Biochemist: The starting design is a nanobody against ribosome hibernation promoting factor.

The target reads: MQFQLSGQQIEVTPALRDHATAKLDRLTRLDEKLISLAIVLSVDKLRQRAEGTLGVIGATLHAEATEADMYASIDVLFDKLVNQLRKHREKVSDKHQQEAREARQYG

The nanobody reads: QVQLVESGGGLVRTGGSLRLSCAASGSIDDDYLRKWYRQAPGLQREWIATITSSGNTLYASSVEGRFTGSRENEETVYLYLNNLEPEDTAVYYCEVYNYKTGESYWGQGTQVTVSS

Structure prediction before any mutation:
């Protein structure tokens, strides 16, 4: 999976980059067919925002998190993306099972 | 504890390609990132790519689209250098970095020289 990490009016330090990059494997362990992830970090007053766009085959998943600490925002963002990816995989799996049952019904 | 060897550097013409290799020996687990850097004469060392244990990649904007990192296995990663320009002339270094402890190991570097 290709990863992009950027900051809006904030510096993406090596520590922030390494923290976010290390979390990528949580997603690829669930699905090896992931295309891309783009994360934008920003600060609004005292709030630390992390926003992510996850590209998968046939869909785009979106999540964001805002905490007092950017490392926490990144952690919560990945928790949300993992949950959305798991739900997406279940939805796709259920559709394939339904299609197989329907195919046997008509065959 | 972890030993690294970079290889695959050399002299190439502008527009050429090279494959760099970084082989690590020792105990390597999921807590380590494999990172590529380069240092041109008279400049500071520049981070250029990171490769996770699962093979996820992140690139510096200066090399994105031209350089590609990949993982062969737990020990070996590659950096493919394409469309090389004279400005890419540098010593290229590999780092094994434990993101939980901050522990870091470096190789000796491999020279890449791009001629006009």
């Amino acid at each position: 999976m290709q990863f992009q990490l950027s900051g809006q009016q904030i510096e993406v330090t090596p520590a922030l980059r390494d923290h976010a990059t290390a979390k990528l494997d949580r997603l690829t362990r669930l699905d090896e067919k992931l295309i891309s992830l783009a994360i934008v970090l920003s600060v609004d007053k005292l709030r630390q925002r992390a926003e992510g766009t996850l590209g998968v085959i046939g869909a785009t998943l979106h999540a964001e998190a805002t905490e007092a600490d950017m490392y926490a925002s990144i952690d919560v963002l990945f928790d949300k993306l993992v949950n959305q990816l798991r739900k997406h995989r279940e939805k796709v799996s259920d559709k394939h099972q339904q299609e197989a049952r329907e195919a046997r019904q008509y065959g | 504890q972890v030993q690294l060897v970079e290889s695959g550097g050399g002299l190439v013409r502008t527009g050429g390609s090279l494959r760099l290799s970084c082989a690590a020996s020792g105990s390597i687990d999921d807590d380590y990132l494999r990172k590529w850097y380069r240092q041109a004469p008279g400049l500071q060392r520049e981070w250029i790519a990171t490769i996770t244990s699962s093979g996820n990649t992140l690139y510096a904007s200066s090399v994105e689209g031209r350089f590609t990192g990949s993982r062969e296995n737990e020990e070996t990663v590659y950096l493919y250098l394409n469309n090389l320009e004279p400005e890419d002339t540098a010593v290229y270094y590999c780092e094994v970095y434990n993101y939980k402890t901050g522990e870091s190991y470096w190789g000796q570097g491999t020279q890449v020289t791009v001629s006009s």

Numbering runs sequentially along each chain, with no antibody scheme. How does the binder sit?

Structural biologist: Every structure and binding effect here comes from a computer prediction, with nothing measured. The binder lies along a target helix. Its Lys35 forms a salt bridge with target Asp18, while Leu33, Tyr97 and Tyr99 cover the patch around target Asp18 and Ala22. In CDR2, Thr52, Ser53, Ser54 and Asn56 hydrogen-bond to target Asp25. Binder Trp47 and Thr50 rest on target Arg17 and Thr21, and Leu58 and Glu64 reach a neighboring target strand at Phe3 and Gln4.

Biochemist: What does the swap Tyr32Gln do?

Structural biologist: Tyr32, in CDR1, has no steady contact with the target. The swap is favored by the calculation and enters the running best. Glutamine makes no steady contact either, and although binder Ser54 now meets target Thr28, the contacts don't really explain the gain.

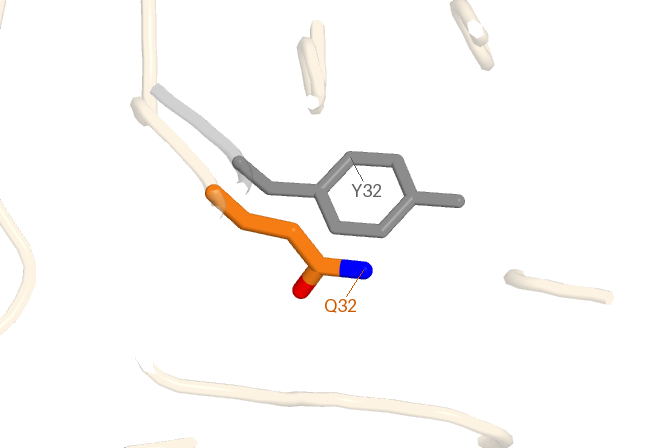
Tyr32Gln is shown with the old side chain gray and the new one orange; target residues, blue in the close-ups, are too distant to appear here. Dashes in these pictures mark polar contacts in a single prediction; the text follows the consensus of the predictions, so the two can differ.

Biochemist: And Asp30Tyr, in the same loop?

Structural biologist: Asp30 forms a salt bridge with target Arg29. Replacing it is predicted to be neutral, so aspartate stays. Tyrosine only grazes Arg29, which suggests that the bridge contributes little.

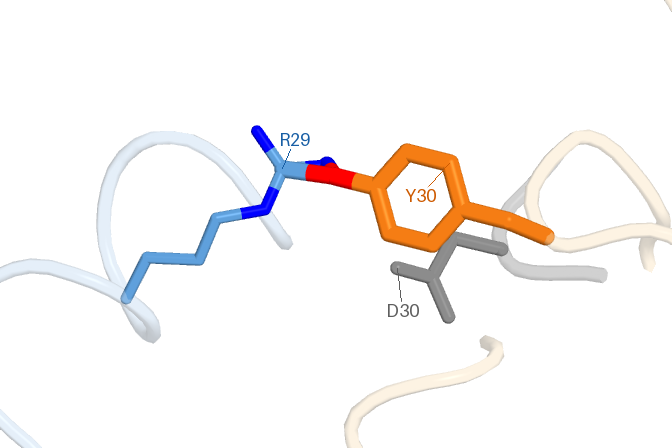
Asp30Tyr is shown beside target Arg29.

Biochemist: How about Thr52Asn in CDR2?

Structural biologist: Thr52 lies against target Thr21 and hydrogen-bonds to Asp25. This candidate is strongly disfavored, and the binder can no longer be placed with confidence. Threonine offers a hydroxyl and a methyl group close to the backbone, a combination the longer amide probably cannot imitate.

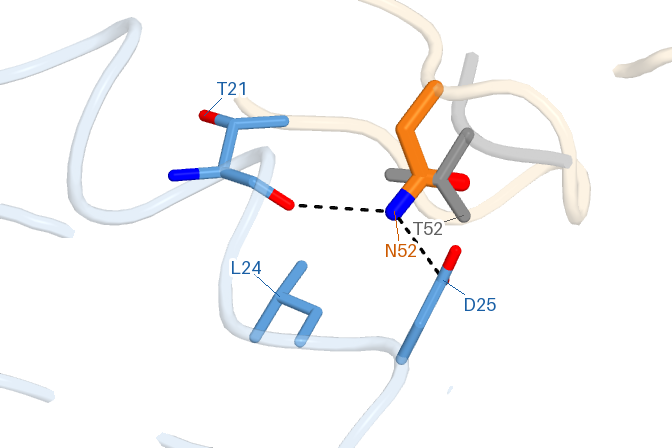
Thr52Asn appears with target Thr21, Leu24 and Asp25.

Biochemist: What happens with Tyr97Arg?

Structural biologist: Tyr97, in CDR3, leans on target Asp18. Arginine is expected to help and joins Gln32 in the running best. It forms a salt bridge with Asp18, and a positive group plausibly suits that carboxylate better than a ring does. Binder Lys35 also settles against Asp18 and Tyr99 against target His19, while CDR2 gives up some contact with target Met1 and Thr28.

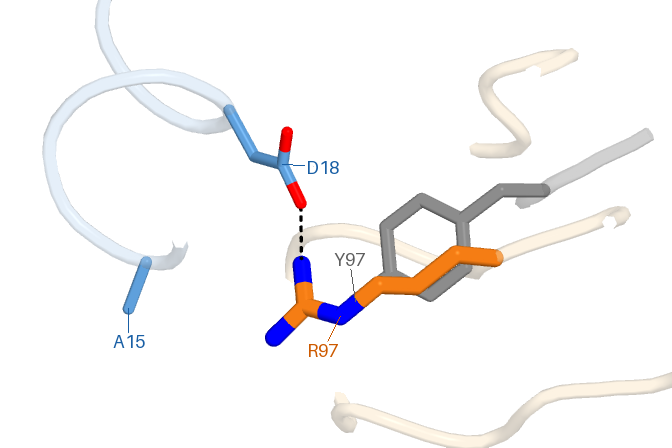
Tyr97Arg is drawn with target Ala15 and Asp18.

Biochemist: What about the pair Ser54Lys/Leu58Pro?

Structural biologist: Both are in CDR2. Ser54 hydrogen-bonds to target Asp25 through its backbone and side chain, and Leu58 touches target Phe3 and Arg17. The pair comes out neutral in the calculation and is not kept. Lys54 retains the backbone bond, Pro58 contacts target Phe3 and Thr21, and binder Asp30 loses its bridge. The serine hydroxyl seems dispensable, though the swaps could offset each other.

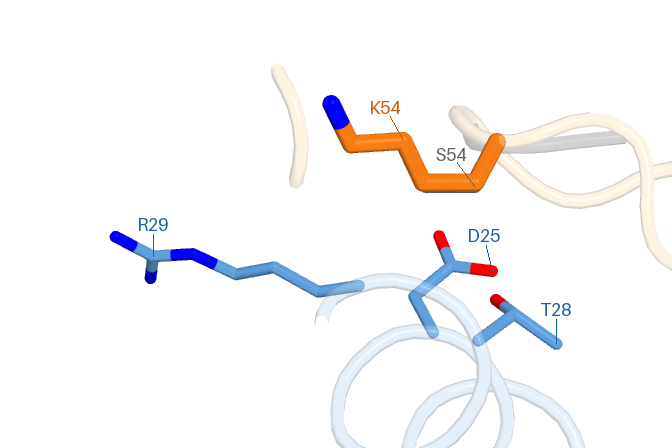
Ser54Lys is shown near target Asp25, Thr28 and Arg29.

Biochemist: How does Thr52Asp fare?

Structural biologist: It replaces the threonine that sits on target Thr21 and bonds to Asp25, and it is predicted to be highly deleterious. The binder adopts a different pose, with Asp52 against target Leu46. Putting a negative charge where Asp25 had a hydrogen-bond donor probably makes the original pose unfavorable.

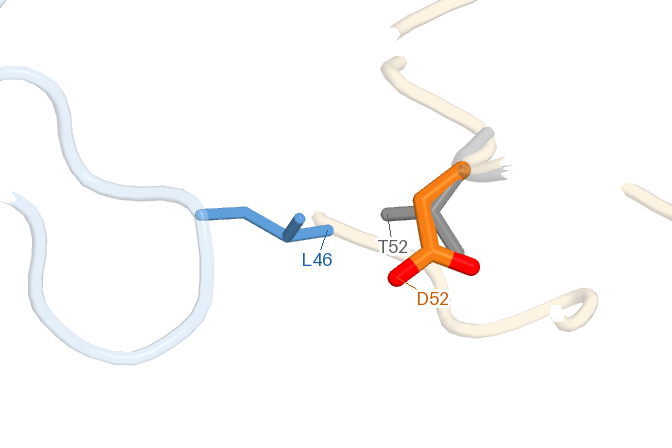
Thr52Asp appears with target Leu46, the old binder laid onto the new pose.

Biochemist: And Leu33Pro in CDR1?

Structural biologist: Leu33 rests on target Asp18 and Ala22, a helical turn apart. Proline is expected to hurt badly, and no reliable pose emerges. It likely lacks leucine's reach and may distort the backbone as well.

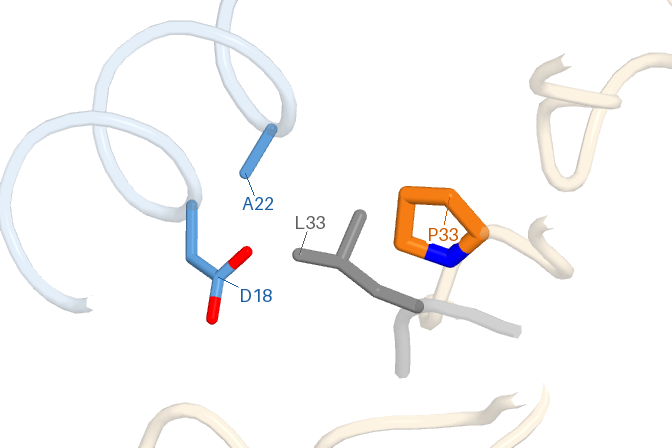
Leu33Pro is drawn beside target Asp18 and Ala22.

Biochemist: What does Arg97Lys give?

Structural biologist: Arg97 has the salt bridge to target Asp18. The calculation has no real preference, so arginine remains. Lysine makes the same bridge, suggesting that the charge matters more than the shape of the group carrying it.

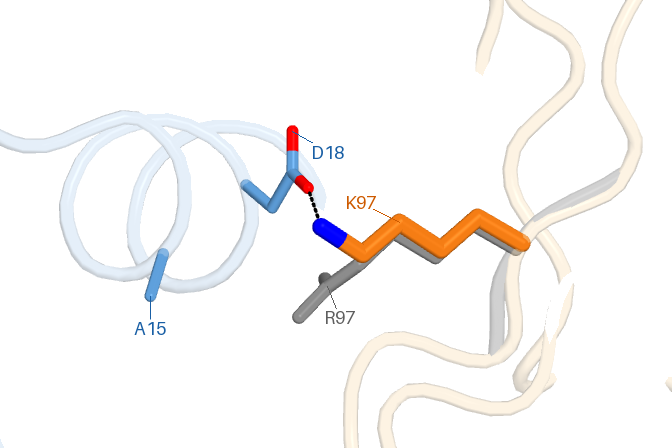
Arg97Lys is shown with target Ala15 and Asp18.

Biochemist: How about Lys35Thr/Tyr99Phe?

Structural biologist: Lys35 in CDR1 pairs with target Asp18, and Tyr99 in CDR3 covers target Asp18, His19 and Ala22. The calculation strongly disfavors this candidate and finds no dependable placement. A positive charge and a hydroxyl disappear together, so this result cannot assign the blame.

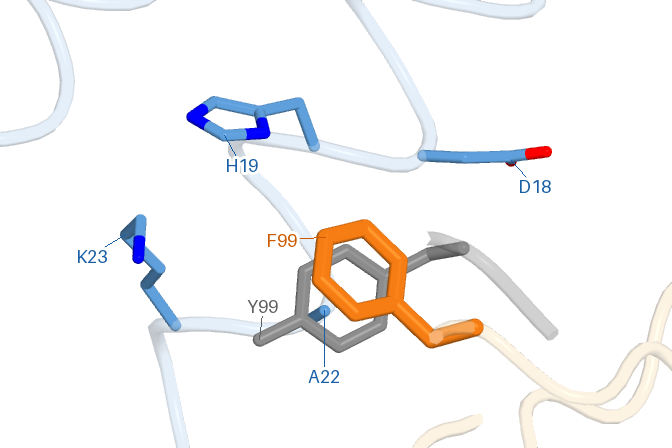
Tyr99Phe appears among target Asp18, His19, Ala22 and Lys23.

Biochemist: And Leu33Gln/Tyr99Leu?

Structural biologist: The old residues share target Asp18 and Ala22, with Tyr99 also on His19. Together the swaps are predicted to be very deleterious. Gln33 only brushes the helix, Leu99 holds just Ala22, and binder Thr52 slips off target Thr21. Poorer coverage of the helix is a likely cause, though neither swap is isolated.

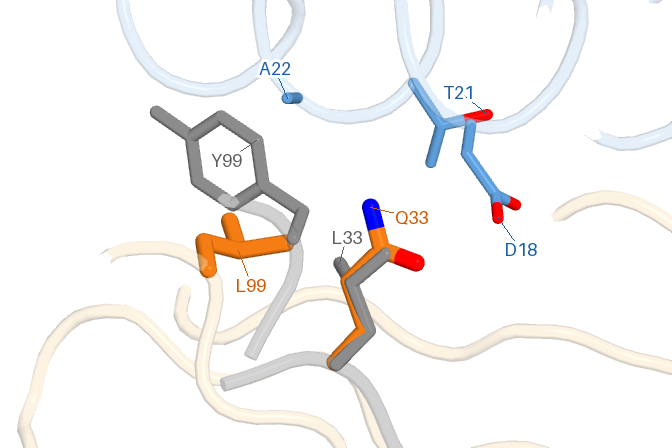
Leu33Gln/Tyr99Leu is shown with target Asp18, Thr21 and Ala22, the old binder laid onto the new pose.

Biochemist: What about Leu33Met alone?

Structural biologist: Again the starting point is leucine on target Asp18 and Ala22. Methionine is expected to hurt, though less than proline. It contacts target Thr21 and Ala22, and CDR2 gains hydrogen bonds to the backbone of target Met1 and Phe3, but binder Lys35, Thr52 and Tyr99 each lose some packing on the helix. Leucine's shape appears to matter beyond its hydrophobicity.

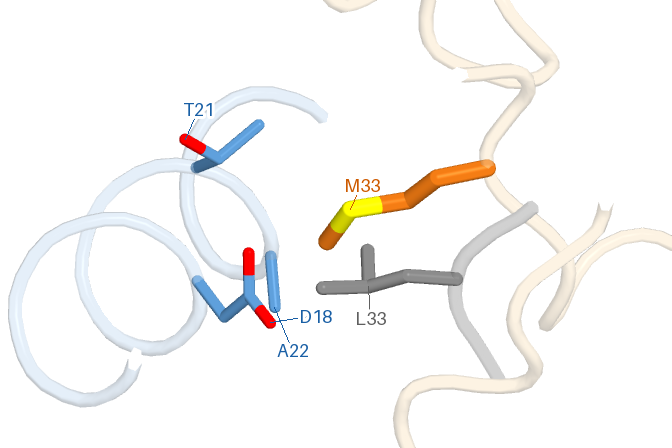
Leu33Met is drawn with target Asp18, Thr21 and Ala22.

Biochemist: What does Asn56Lys do in CDR2?

Structural biologist: Asn56 nestles against target Leu24 and Thr28 and hydrogen-bonds to Asp25 and Thr28. Lysine is heavily disfavored by the calculation. It merely skims target Met1, Leu24 and Asp25, and binder Leu58 leaves target Arg17. An opposite charge near Asp25 apparently cannot replace a short amide's well-placed bonds.

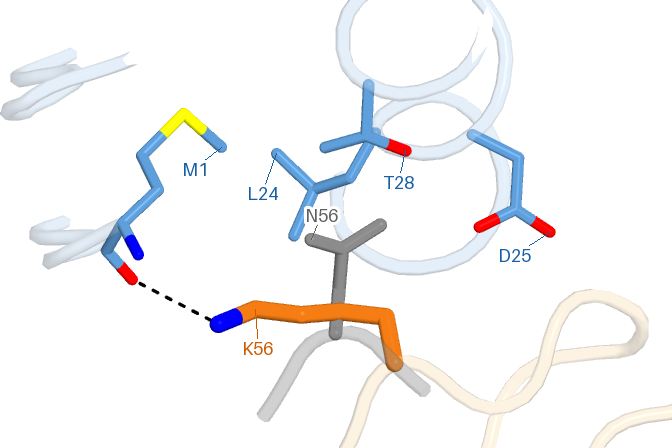
Asn56Lys appears with target Met1, Leu24, Asp25 and Thr28.

Biochemist: And Leu33Ile/Arg97Tyr?

Structural biologist: Leu33 touches target Asp18 and Ala22, and Arg97 bridges to Asp18. This pair is expected to hurt greatly and yields no trustworthy pose. Tyr97 was compatible with the starting pose, so isoleucine's branching near the backbone may add to the cost of losing the bridge.

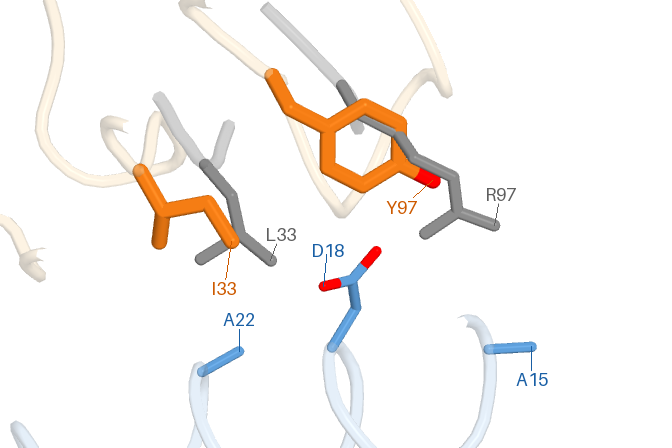
Leu33Ile/Arg97Tyr is shown beside target Ala15, Asp18 and Ala22.

Biochemist: How does Asn56Arg compare with the running best?

Structural biologist: It removes the amide bonded to target Asp25 and Thr28, and the predicted effect is severely deleterious. The binder's position becomes uncertain. As with lysine, a long charged side chain probably fits poorly here.

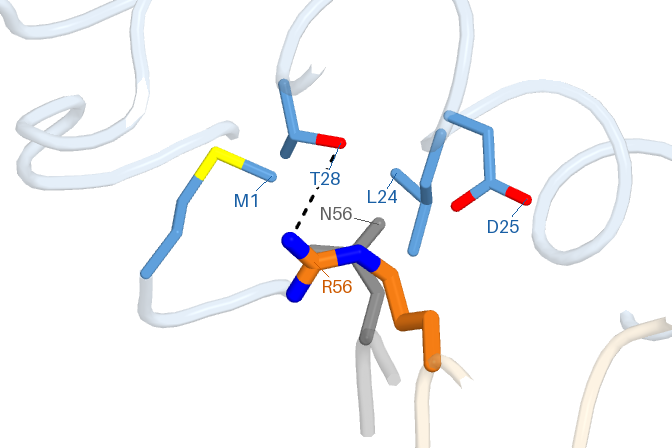
Asn56Arg is drawn near target Met1, Leu24, Asp25 and Thr28.

Biochemist: What about Lys35Val/Leu58Tyr?

Structural biologist: Lys35 pairs with target Asp18, while Leu58 lies on target Phe3 and Arg17. The candidate is strongly disfavored, with no convincing modelled pose. Valine cannot make the salt bridge, which is a plausible cause, but this pair alone doesn't separate the swaps.

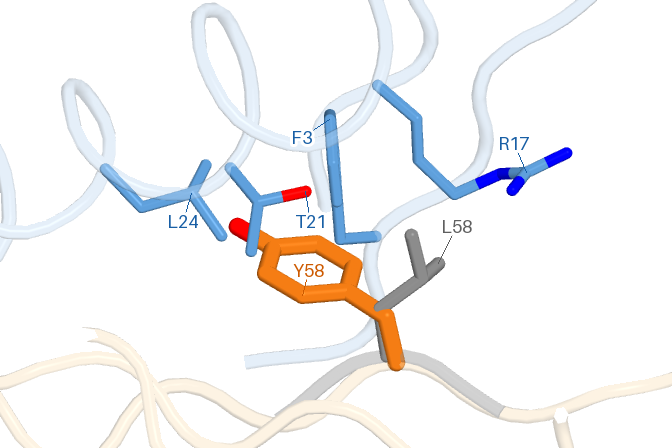
Leu58Tyr appears with target Phe3, Arg17, Thr21 and Leu24, the variant laid onto the earlier design's pose.

Biochemist: And Tyr99Gly?

Structural biologist: The Tyr99 ring spans target Asp18, His19 and Ala22. Removing it is expected to hurt a great deal. Glycine hardly reaches Asp18 and Ala22, and binder Asp30 loses its bridge. The helix is presumably left uncovered there, and CDR3 may become floppier.

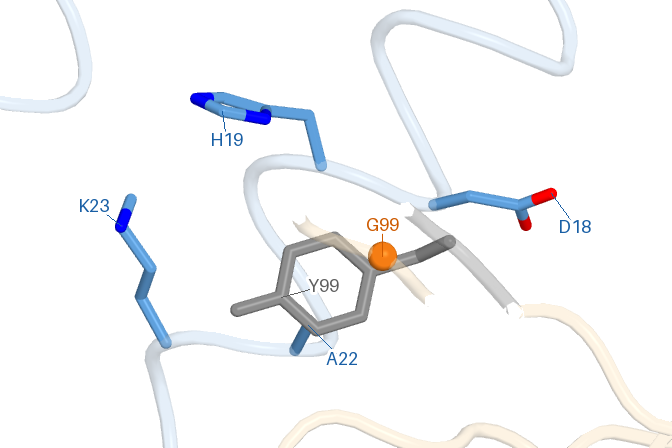
Tyr99Gly is shown with target Asp18, His19, Ala22 and Lys23.

Biochemist: What happens with Ser54Leu/Leu58Tyr?

Structural biologist: Ser54 bonds to target Asp25, and Leu58 contacts target Phe3 and Arg17. The pair is predicted to be beneficial, and both swaps enter the running best. Leu54 keeps the backbone bond to Asp25 and lies against it and target Arg29. Tyr58 retains leucine's partners, reaches target Leu5 and hydrogen-bonds to its backbone. These additions seem to outweigh the loss of binder Asp30's bridge and the approach of Lys35 to the like charge of target Arg17, though neither swap can take sole credit. Since Tyr58 is accommodated here, Lys35Val looks the likelier problem in the earlier pair.

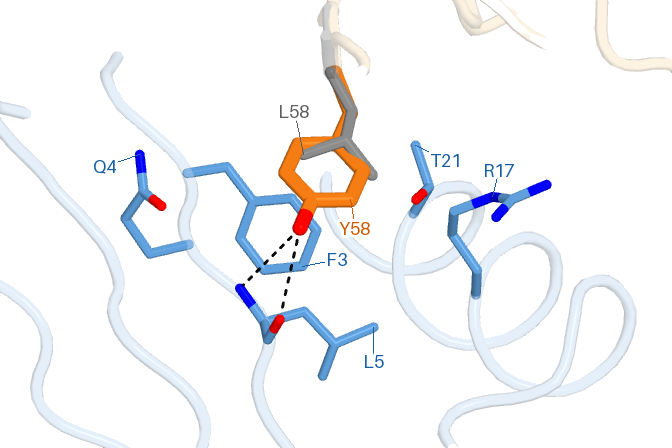
Leu58Tyr is drawn with target Phe3, Gln4, Leu5, Arg17 and Thr21.

Biochemist: How about Leu33Phe/Arg97Phe?

Structural biologist: Leu33 sits on target Asp18 and Ala22, and Arg97 pairs with Asp18. The calculation disfavors the change by a wide margin. The binder relocates, with Phe33 on target Ala72, Asp75 and Val76, and Phe97 on Asp75. Added bulk and lost charge probably spoil the fit around Asp18.

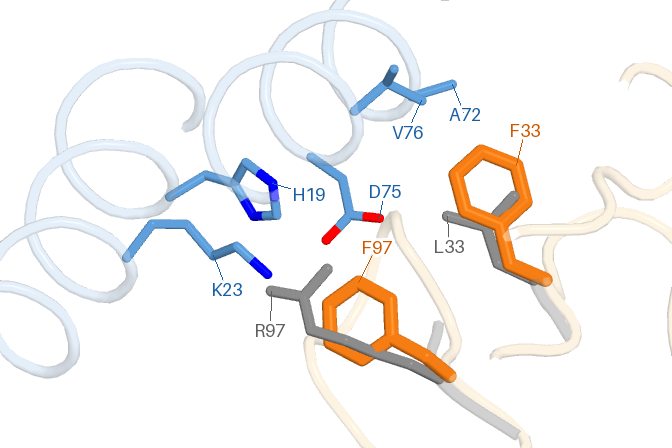
Leu33Phe/Arg97Phe appears with target His19, Lys23, Ala72, Asp75 and Val76, the old binder laid onto the new pose.

Biochemist: And Tyr99Phe by itself?

Structural biologist: In the running best, Tyr99 rests on target His19 and Ala22. Losing just its hydroxyl is predicted to be highly deleterious. Phe99 shifts onto target Asp18, binder Arg97 loses its salt bridge, and Lys35 and Asn56 lose some packing. The hydroxyl may help position the ring, although it shows no hydrogen bond to the target that would explain this. This swap might therefore account for the Lys35Thr/Tyr99Phe result unaided.

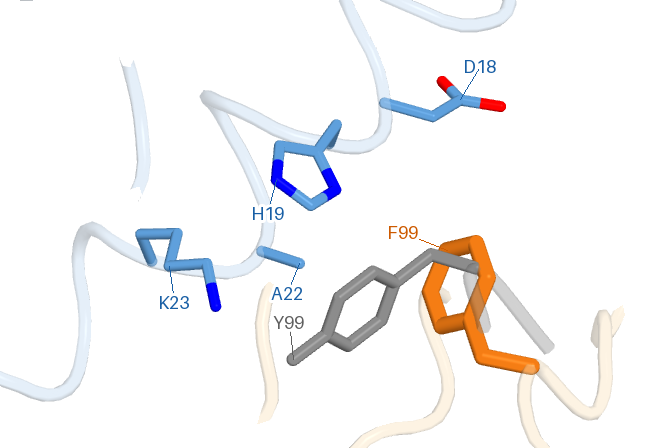
Tyr99Phe is shown beside target Asp18, His19, Ala22 and Lys23.

Biochemist: Which design comes out best overall?

Structural biologist: The one carrying Tyr32Gln/Ser54Leu/Leu58Tyr/Tyr97Arg. It is strongly favored over the start by the calculation, and its interface is predicted with confidence.

Its sequence is: QVQLVESGGGLVRTGGSLRLSCAASGSIDDDQLRKWYRQAPGLQREWIATITSLGNTYYASSVEGRFTGSRENEETVYLYLNNLEPEDTAVYYCEVRNYKTGESYWGQGTQVTVSS

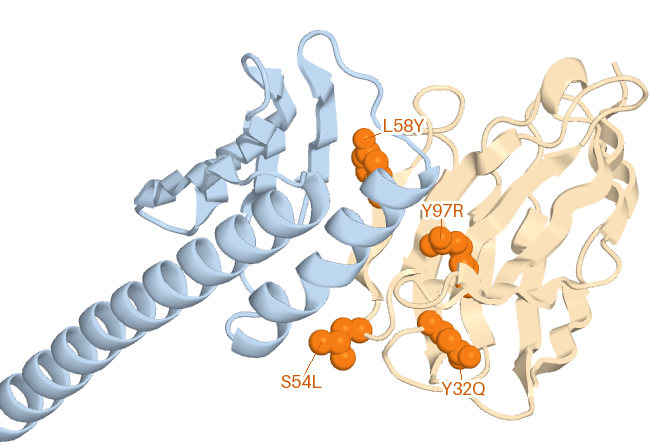
The whole final complex is shown with the target pale blue, the binder pale orange and the side chains that differ from the start as orange spheres.

Biochemist: So what does this target want from a binder?

Structural biologist: The predictions favor a binder organized around target Asp18 and Asp25. At Asp18 they favor positive charge: arginine or lysine at binder position 97, and probably Lys35, though that residue is never changed alone. At Asp25 they favor compact, neutral hydrogen-bond donors, notably binder Thr52 and Asn56. Between those sites, binder Leu33 and Tyr99 cover target Ala22, and even close chemical relatives are disfavored.

The edges look more permissive. Binder Leu54 and Tyr58 are favored as a pair, extending contact to target Arg29 and Leu5, while the salt bridge from binder Asp30 appears optional. The swaps to avoid, by these predictions, are aspartate or asparagine at 52, long positive side chains at 56, reshaping Leu33, trimming Tyr99, and removing positive charge beside target Asp18.